Shaping a small binder to a Planifilum DUF4253 protein

A tryptophan lay on one of the target's strands, with acidic side chains nearby, offering both a broad ring to lean on and negative charge to pair with. That was the landmark of our site, on a DUF4253 domain-containing protein from Planifilum. The structures and outcomes you will meet are all model predictions, and none was tested at the bench.

The target sequence: MAMNFQEVCRELEKCAGKPLEPIILDEAEIFCFFLKGPYRHRFTPGDTGARKALLDWDRAEAFVERVKKQAEPDVHIFYMEGFESGVEVAVGQSDSKYDILCWAKTDGSNYDIYTYDLICELKKIEEKYGELKILQATYDSLELGLSRLPEDYSEFIYDLCGFCPDLRAQMFHEEEDLIDYIRENRSVPLWWD

The starting binder, 63 residues long: MSKMPWPADWMAESLLKMYESARRNGDRARMEEVRRKLRKFLPRFRNVLSPDYIRRVEEVINS

Predicted starting complex, target first:
Amino acid sequence: MAMNFQEVCRELEKCAGKPLEPIILDEAEIFCFFLKGPYRHRFTPGDTGARKALLDWDRAEAFVERVKKQAEPDVHIFYMEGFESGVEVAVGQSDSKYDILCWAKTDGSNYDIYTYDLICELKKIEEKYGELKILQATYDSLELGLSRLPEDYSEFIYDLCGFCPDLRAQMFHEEEDLIDYIRENRSVPLWWD
Amino acid sequence: MSKMPWPADWMAESLLKMYESARRNGDRARMEEVRRKLRKFLPRFRNVLSPDYIRRVEEVINS
């Protein structure tokens, strides 16, 4: 029987050795997600119900690997901000994996790209390349897991640069370096500097 | 951190390669462009970079 949201939270709390931190959204944050999008009406200010804890890197990886396979489909487990001592592991319950970007407050505001814009662009990429798993989300970055490796990496990278302008030109010396990253990690890093 | 999706060391290595290539080619404009990128990169990812990469990036920024 799969683990429900409360069971996953209890397991995370055991690993952390202390109570989980609530993920809170205020009215201004919700407004900024959705300057014109429907996601503004999806959230109310306050406690989202999502929870997080800082774990050392090894514990975080072990927890995610163990629990992700056992969790119910509407329980989303992902990484958030990294620190010298470890990484935040977060858990939320939702019928939409895209709520991860709201819980993490992810946007590319330096490029006038808001959270709803990111959700829309992610859906477009998924239509062409298959489902992308949101492995990690911070206020300005994403790590997206690939369900399958692309047949044409140059085309994939080009399409991603359409919504993350800094991907190739800012972070990687050669396109081949990014391709190597994608092959080895089965994921792609996005950062809106 | 084998499967961690946030390998800042990978990005640092690539940016340092970019600088070294520009230096080998005598491309001063690109060298300065890479220094500018590293000045934005380092403060954002310092907490998740290995000490060797911090030192190497700082050397380029201050060169």

That tryptophan, Trp191, faced the binder's second helix. The binder's first helix ran along target residues 171 to 184, and its loops reached target Trp57 and Tyr79. A script chose the changes, always to the binder, and each design was compared with the current lead.

We began with Leu15→Arg, Met18→Gln and Asn47→Gly, and predicted association with the target seemed to deteriorate. In the first helix, Leu15 had grazed target Gln170 and Met171, and Met18 had rested on Phe172 and His173. Loop residue Asn47 had lain against target Phe83. The variant had no reliable pose, so no single change could be blamed, and the starting binder remained the lead.

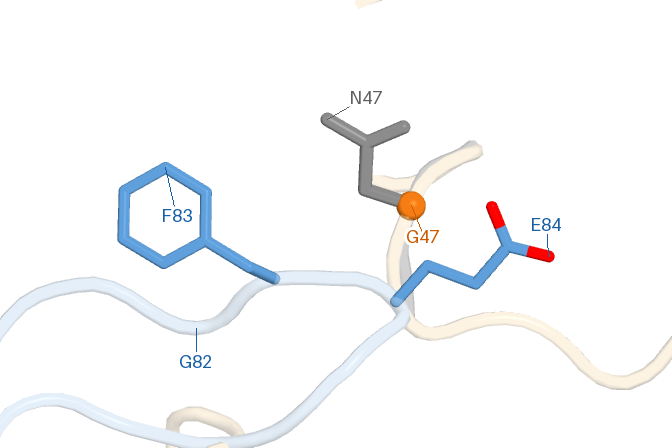
Asn47→Gly laid onto the earlier pose near target Gly82, Phe83 and Glu84, with the old side chain gray, the new one orange and target residues blue. Here and below, any dashes link polar atoms that lie close in one sampled model; the text counts only contacts that most of the models share.

With Ser2→Asp, Pro5→Gly and Lys17→Tyr, predicted affinity fell. Ser2 had hydrogen-bonded to target Glu61, Pro5 had sat against Tyr79 and Glu143, and Lys17 had formed a salt bridge with Asp177. The new placement was uncertain, but an acid near an acid, a floppier loop and a lost positive charge were all plausible costs.

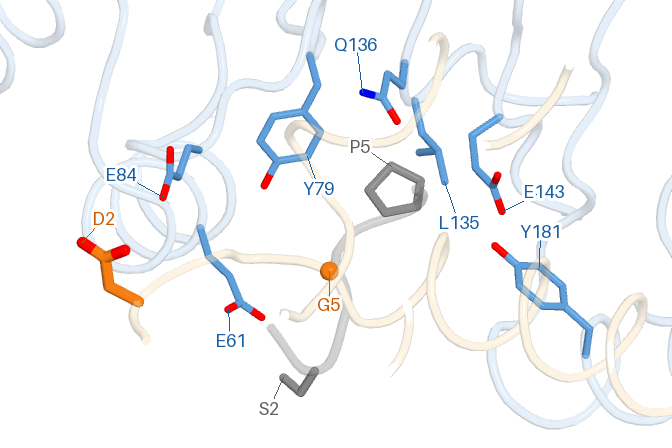
Pro5→Gly and Ser2→Asp laid onto the earlier pose near target Glu61, Tyr79 and Glu143.

Arg30→Glu, Lys37→Ile and Asn47→Gly were likely an improvement in predicted binding. In the second helix, position 30 still only brushed target His173, while position 37 traded a hydrogen bond to the backbone of Ala169 for packing against Gln170. Gly47 gave up Phe83 but kept the backbone hydrogen bond to target Glu84, which needs no side chain. All three were carried forward, with the credit undivided.

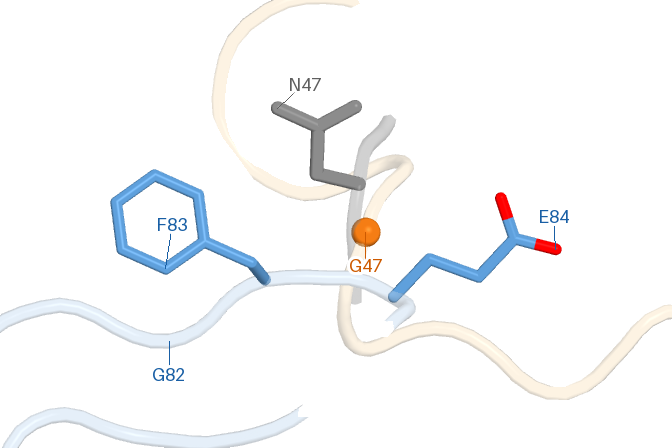
Asn47→Gly beside target Gly82, Phe83 and Glu84.

With Arg44→Ile alone, modelled association seemed to deteriorate sharply. From the second helix, Arg44 had made salt bridges with target Glu81 and Asp140, hydrogen-bonded to Thr138 and leaned on Trp191. Isoleucine offers neither charge nor side-chain hydrogen bonds, which probably explains why no convincing pose emerged.

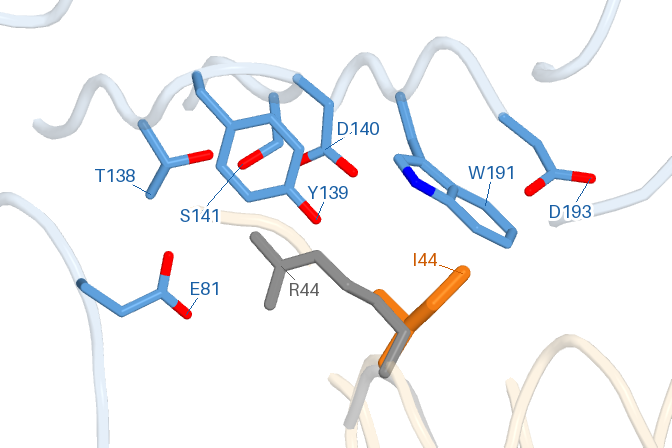
Arg44→Ile laid onto the earlier pose among target Glu81, Thr138, Asp140 and Trp191.

Next door, with Phe45→Tyr, predicted affinity fell steeply. Phe45 had packed against target Trp191, and the variant could not be placed with confidence. Tyrosine adds only a hydroxyl, so I would infer that this spot lacked room, or a partner, for a polar tip.

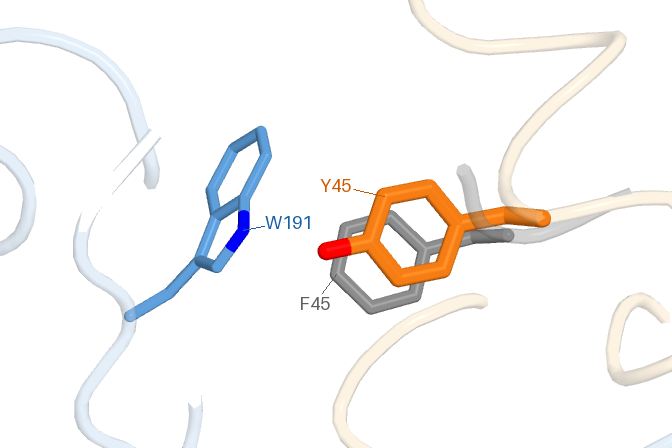
Phe45→Tyr beside target Trp191.

Met4→Phe with Leu15→Arg was likely a step forward in predicted binding. Met4 had by then only skimmed target Trp57 and Glu61, whereas the phenylalanine ring settled against both, and against Tyr79 and Val87. Arg15 reached further than leucine, hydrogen-bonding to the backbone of target Gln170 and lying on His173. Either could have helped, and both entered the current lead.

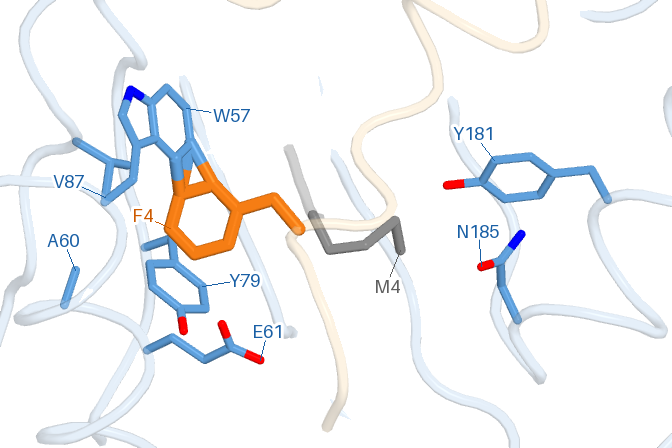
Met4→Phe among target Trp57, Glu61, Tyr79 and Val87.

With Met18→Gln, computed association seemed to improve, and the change was kept. Glutamine preserved methionine's packing on target His173 and added a hydrogen bond to it, so an amide apparently suited this polar ring. Notice that the lead now held all three changes that had fared worse together at the outset. Their effect seemed to depend on the rest of the binder.

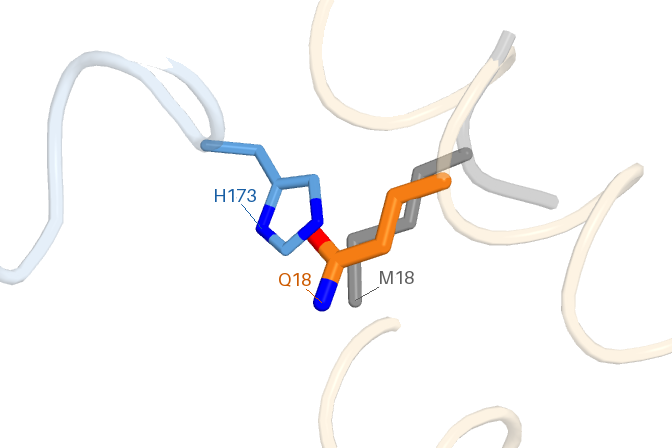
Met18→Gln beside target His173.

With Lys3→Leu and Arg44→Lys, predicted affinity dropped a long way. Lys3 had lain on target Trp57, while leucine scarcely reached Glu61 and Tyr79. Lys44 kept Asp140 and Trp191 and hydrogen-bonded to Tyr139, but lost Glu81 and Thr138. A single amine probably cannot span as many partners as arginine's broad guanidinium group, though Leu3 may have shared the blame.

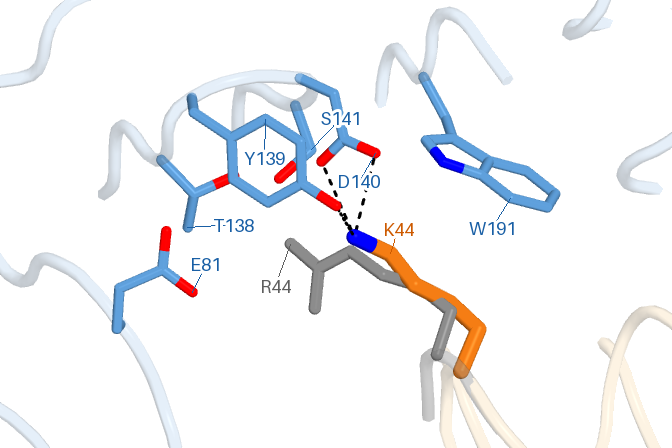
Arg44→Lys among target Glu81, Thr138, Tyr139, Asp140 and Trp191.

Phe4→Leu, Trp6→Met and Phe41→Ile were likely a gain in predicted binding, and became part of the current lead. Leu4 stayed on target Tyr79 and exchanged Leu135 for Gln136. Met6 kept only Trp57 from the broad patch that tryptophan had covered. In the second helix, Ile41 met target Trp191, where phenylalanine had made no steady contact. Smaller hydrophobic side chains may have fitted better, but none was tested alone.

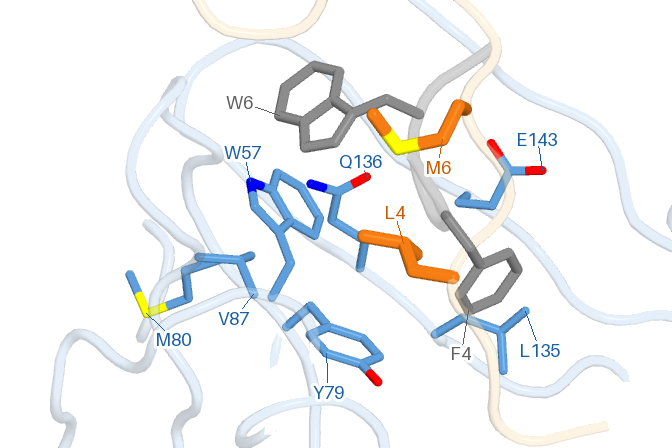
Trp6→Met and Phe4→Leu near target Trp57, Tyr79, Leu135 and Gln136.

With Ser14→Val, Arg15→Met and Gln18→Arg, modelled association seemed to deteriorate badly. Ser14 had hydrogen-bonded to target Asp177 and the His173 backbone, Arg15 to the backbone of Ala169 and Gln170, and Gln18 to His173. There was no trustworthy new pose, but valine and methionine could not make such side-chain bonds, so the first helix had probably lost much of its polar grip.

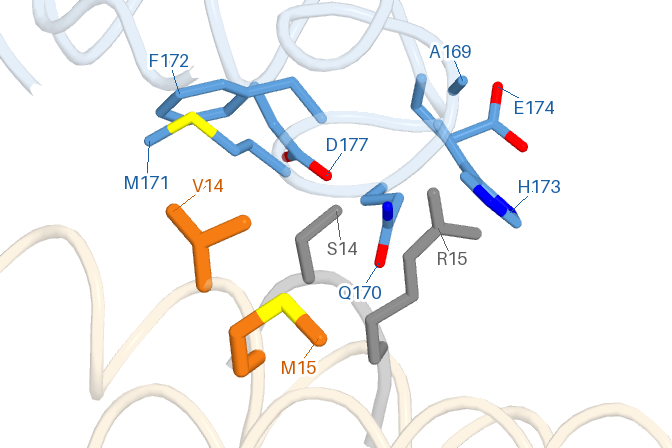
Ser14→Val and Arg15→Met laid onto the earlier pose along target Ala169, Gln170, His173 and Asp177.

With Leu4→Phe, Val34→Ala and Val48→Glu, predicted affinity stayed about where it was, and so did the lead. Phe4 held target Tyr79 and swapped Gln136 for Trp57. Position 34 had no lasting contact either way. In the loop, Glu48 kept target Trp57, left Gly82 and hydrogen-bonded to Gln136, while binder Ile41 lost Trp191. Gains and losses may have cancelled.

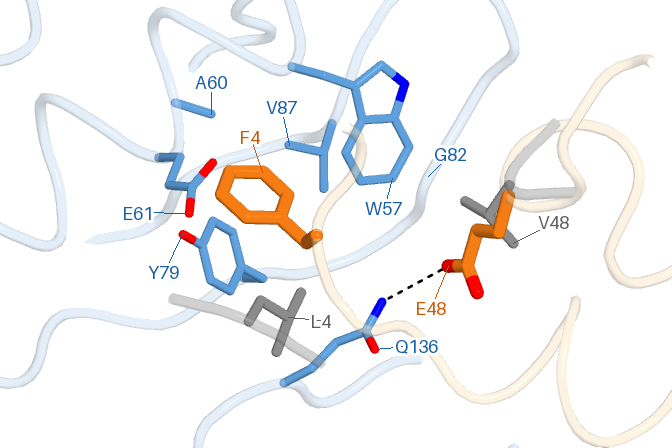
Leu4→Phe and Val48→Glu near target Trp57, Tyr79, Gly82 and Gln136, with the old binder laid onto the new pose.

Leu4→Val, Met6→Ile and Arg44→Asp were likely a major setback for predicted binding. Val4 retained only target Tyr79, and Ile6 lost Trp57. Asp44 still touched Trp191, but arginine's salt bridges and hydrogen bonds were gone, and a negative charge now sat close to target Asp193. That reversal was the likeliest culprit, given the earlier results at position 44.

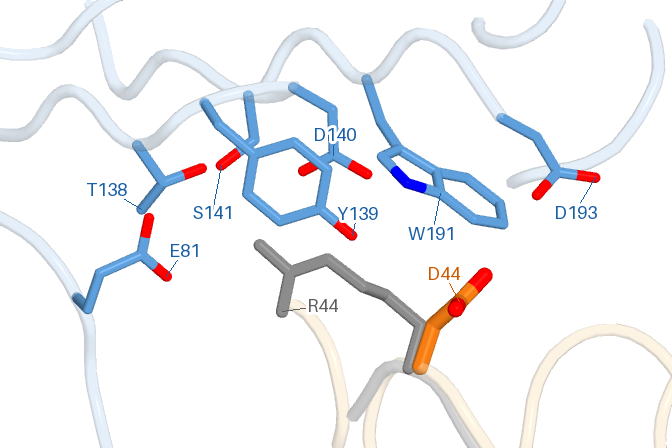
Arg44→Asp among target Glu81, Asp140, Trp191 and Asp193.

With Leu4→Phe and Tyr53→Thr, computed association seemed to weaken. Phe4 kept target Tyr79 but lost Gln136, this time without gaining Trp57. Position 53, in the third helix, made no steady target contact before or after. Since phenylalanine at position 4 had been tolerated elsewhere, the contacts did not really explain this result.

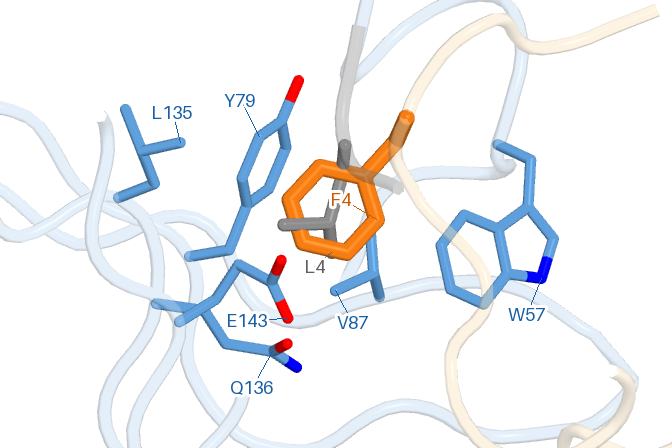
Leu4→Phe near target Trp57, Tyr79 and Gln136.

With Lys17→Arg, Ile41→Ala and Phe45→Leu, predicted affinity fell heavily, and no dependable pose remained. Arginine could in principle have kept lysine's salt bridge with target Asp177. Ile41 and Phe45, however, had both pressed on Trp191, and shrinking them together probably left that ring poorly covered.

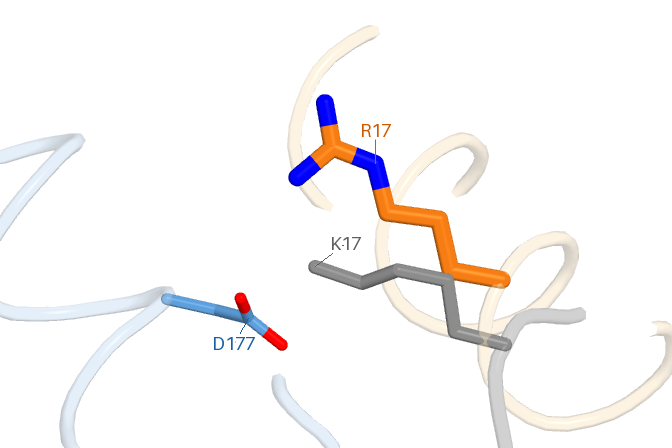
Lys17→Arg beside target Asp177.

Val48→Glu by itself was likely a wash for predicted binding, and was not kept. Glutamate preserved valine's packing on target Trp57 and Gly82 and added hydrogen bonds to Gln136 and the Gly82 backbone. Those bonds may only have repaid the cost of pulling a charged group out of water.

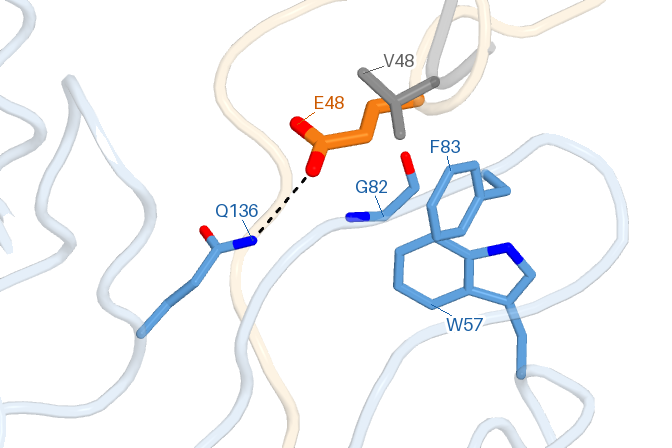
Val48→Glu among target Trp57, Gly82 and Gln136.

The best design overall was therefore the lead established by Phe4→Leu, Trp6→Met and Phe41→Ile. It also carried Arg15, Gln18, Glu30, Ile37 and Gly47. Its modelled interface was confident, and its predicted binding was far better than at the start.

Its sequence: MSKLPMPADWMAESRLKQYESARRNGDRAEMEEVRRILRKILPRFRGVLSPDYIRRVEEVINS

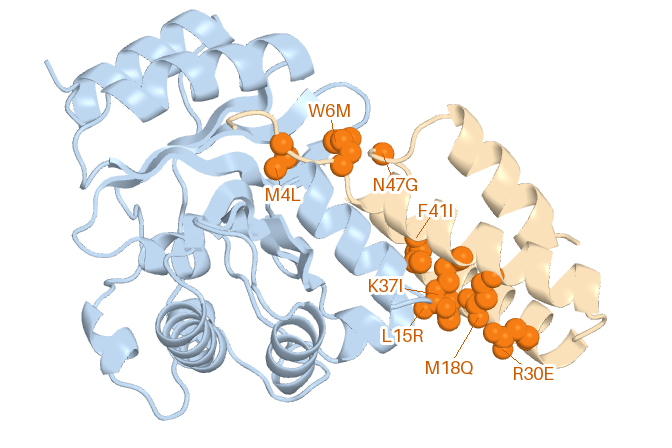
The whole final complex, with the target pale blue, the binder pale orange and side chains that differ from the start as orange spheres.

So what did this target want? Most clearly, the predictions favored binder Arg44, reaching target Glu81 and Asp140, with Phe45 and Ile41 providing hydrophobic cover for Trp191. Along the first helix they favored polar partners: Ser14 and Lys17 for target Asp177, Arg15 for the backbone around Gln170, and Gln18 for His173. Of these, only Gln18 was tested alone.

In the loops, the favored design put binder Leu4 on target Tyr79 and Met6 on Trp57, while position 47 managed with its backbone and position 48 accepted valine or glutamate. The predictions argued against replacing Arg44, adding a hydroxyl at 45, shrinking 41 and 45 together, or stripping hydrogen-bond donors from 14 and 15, though those paired changes never came without another.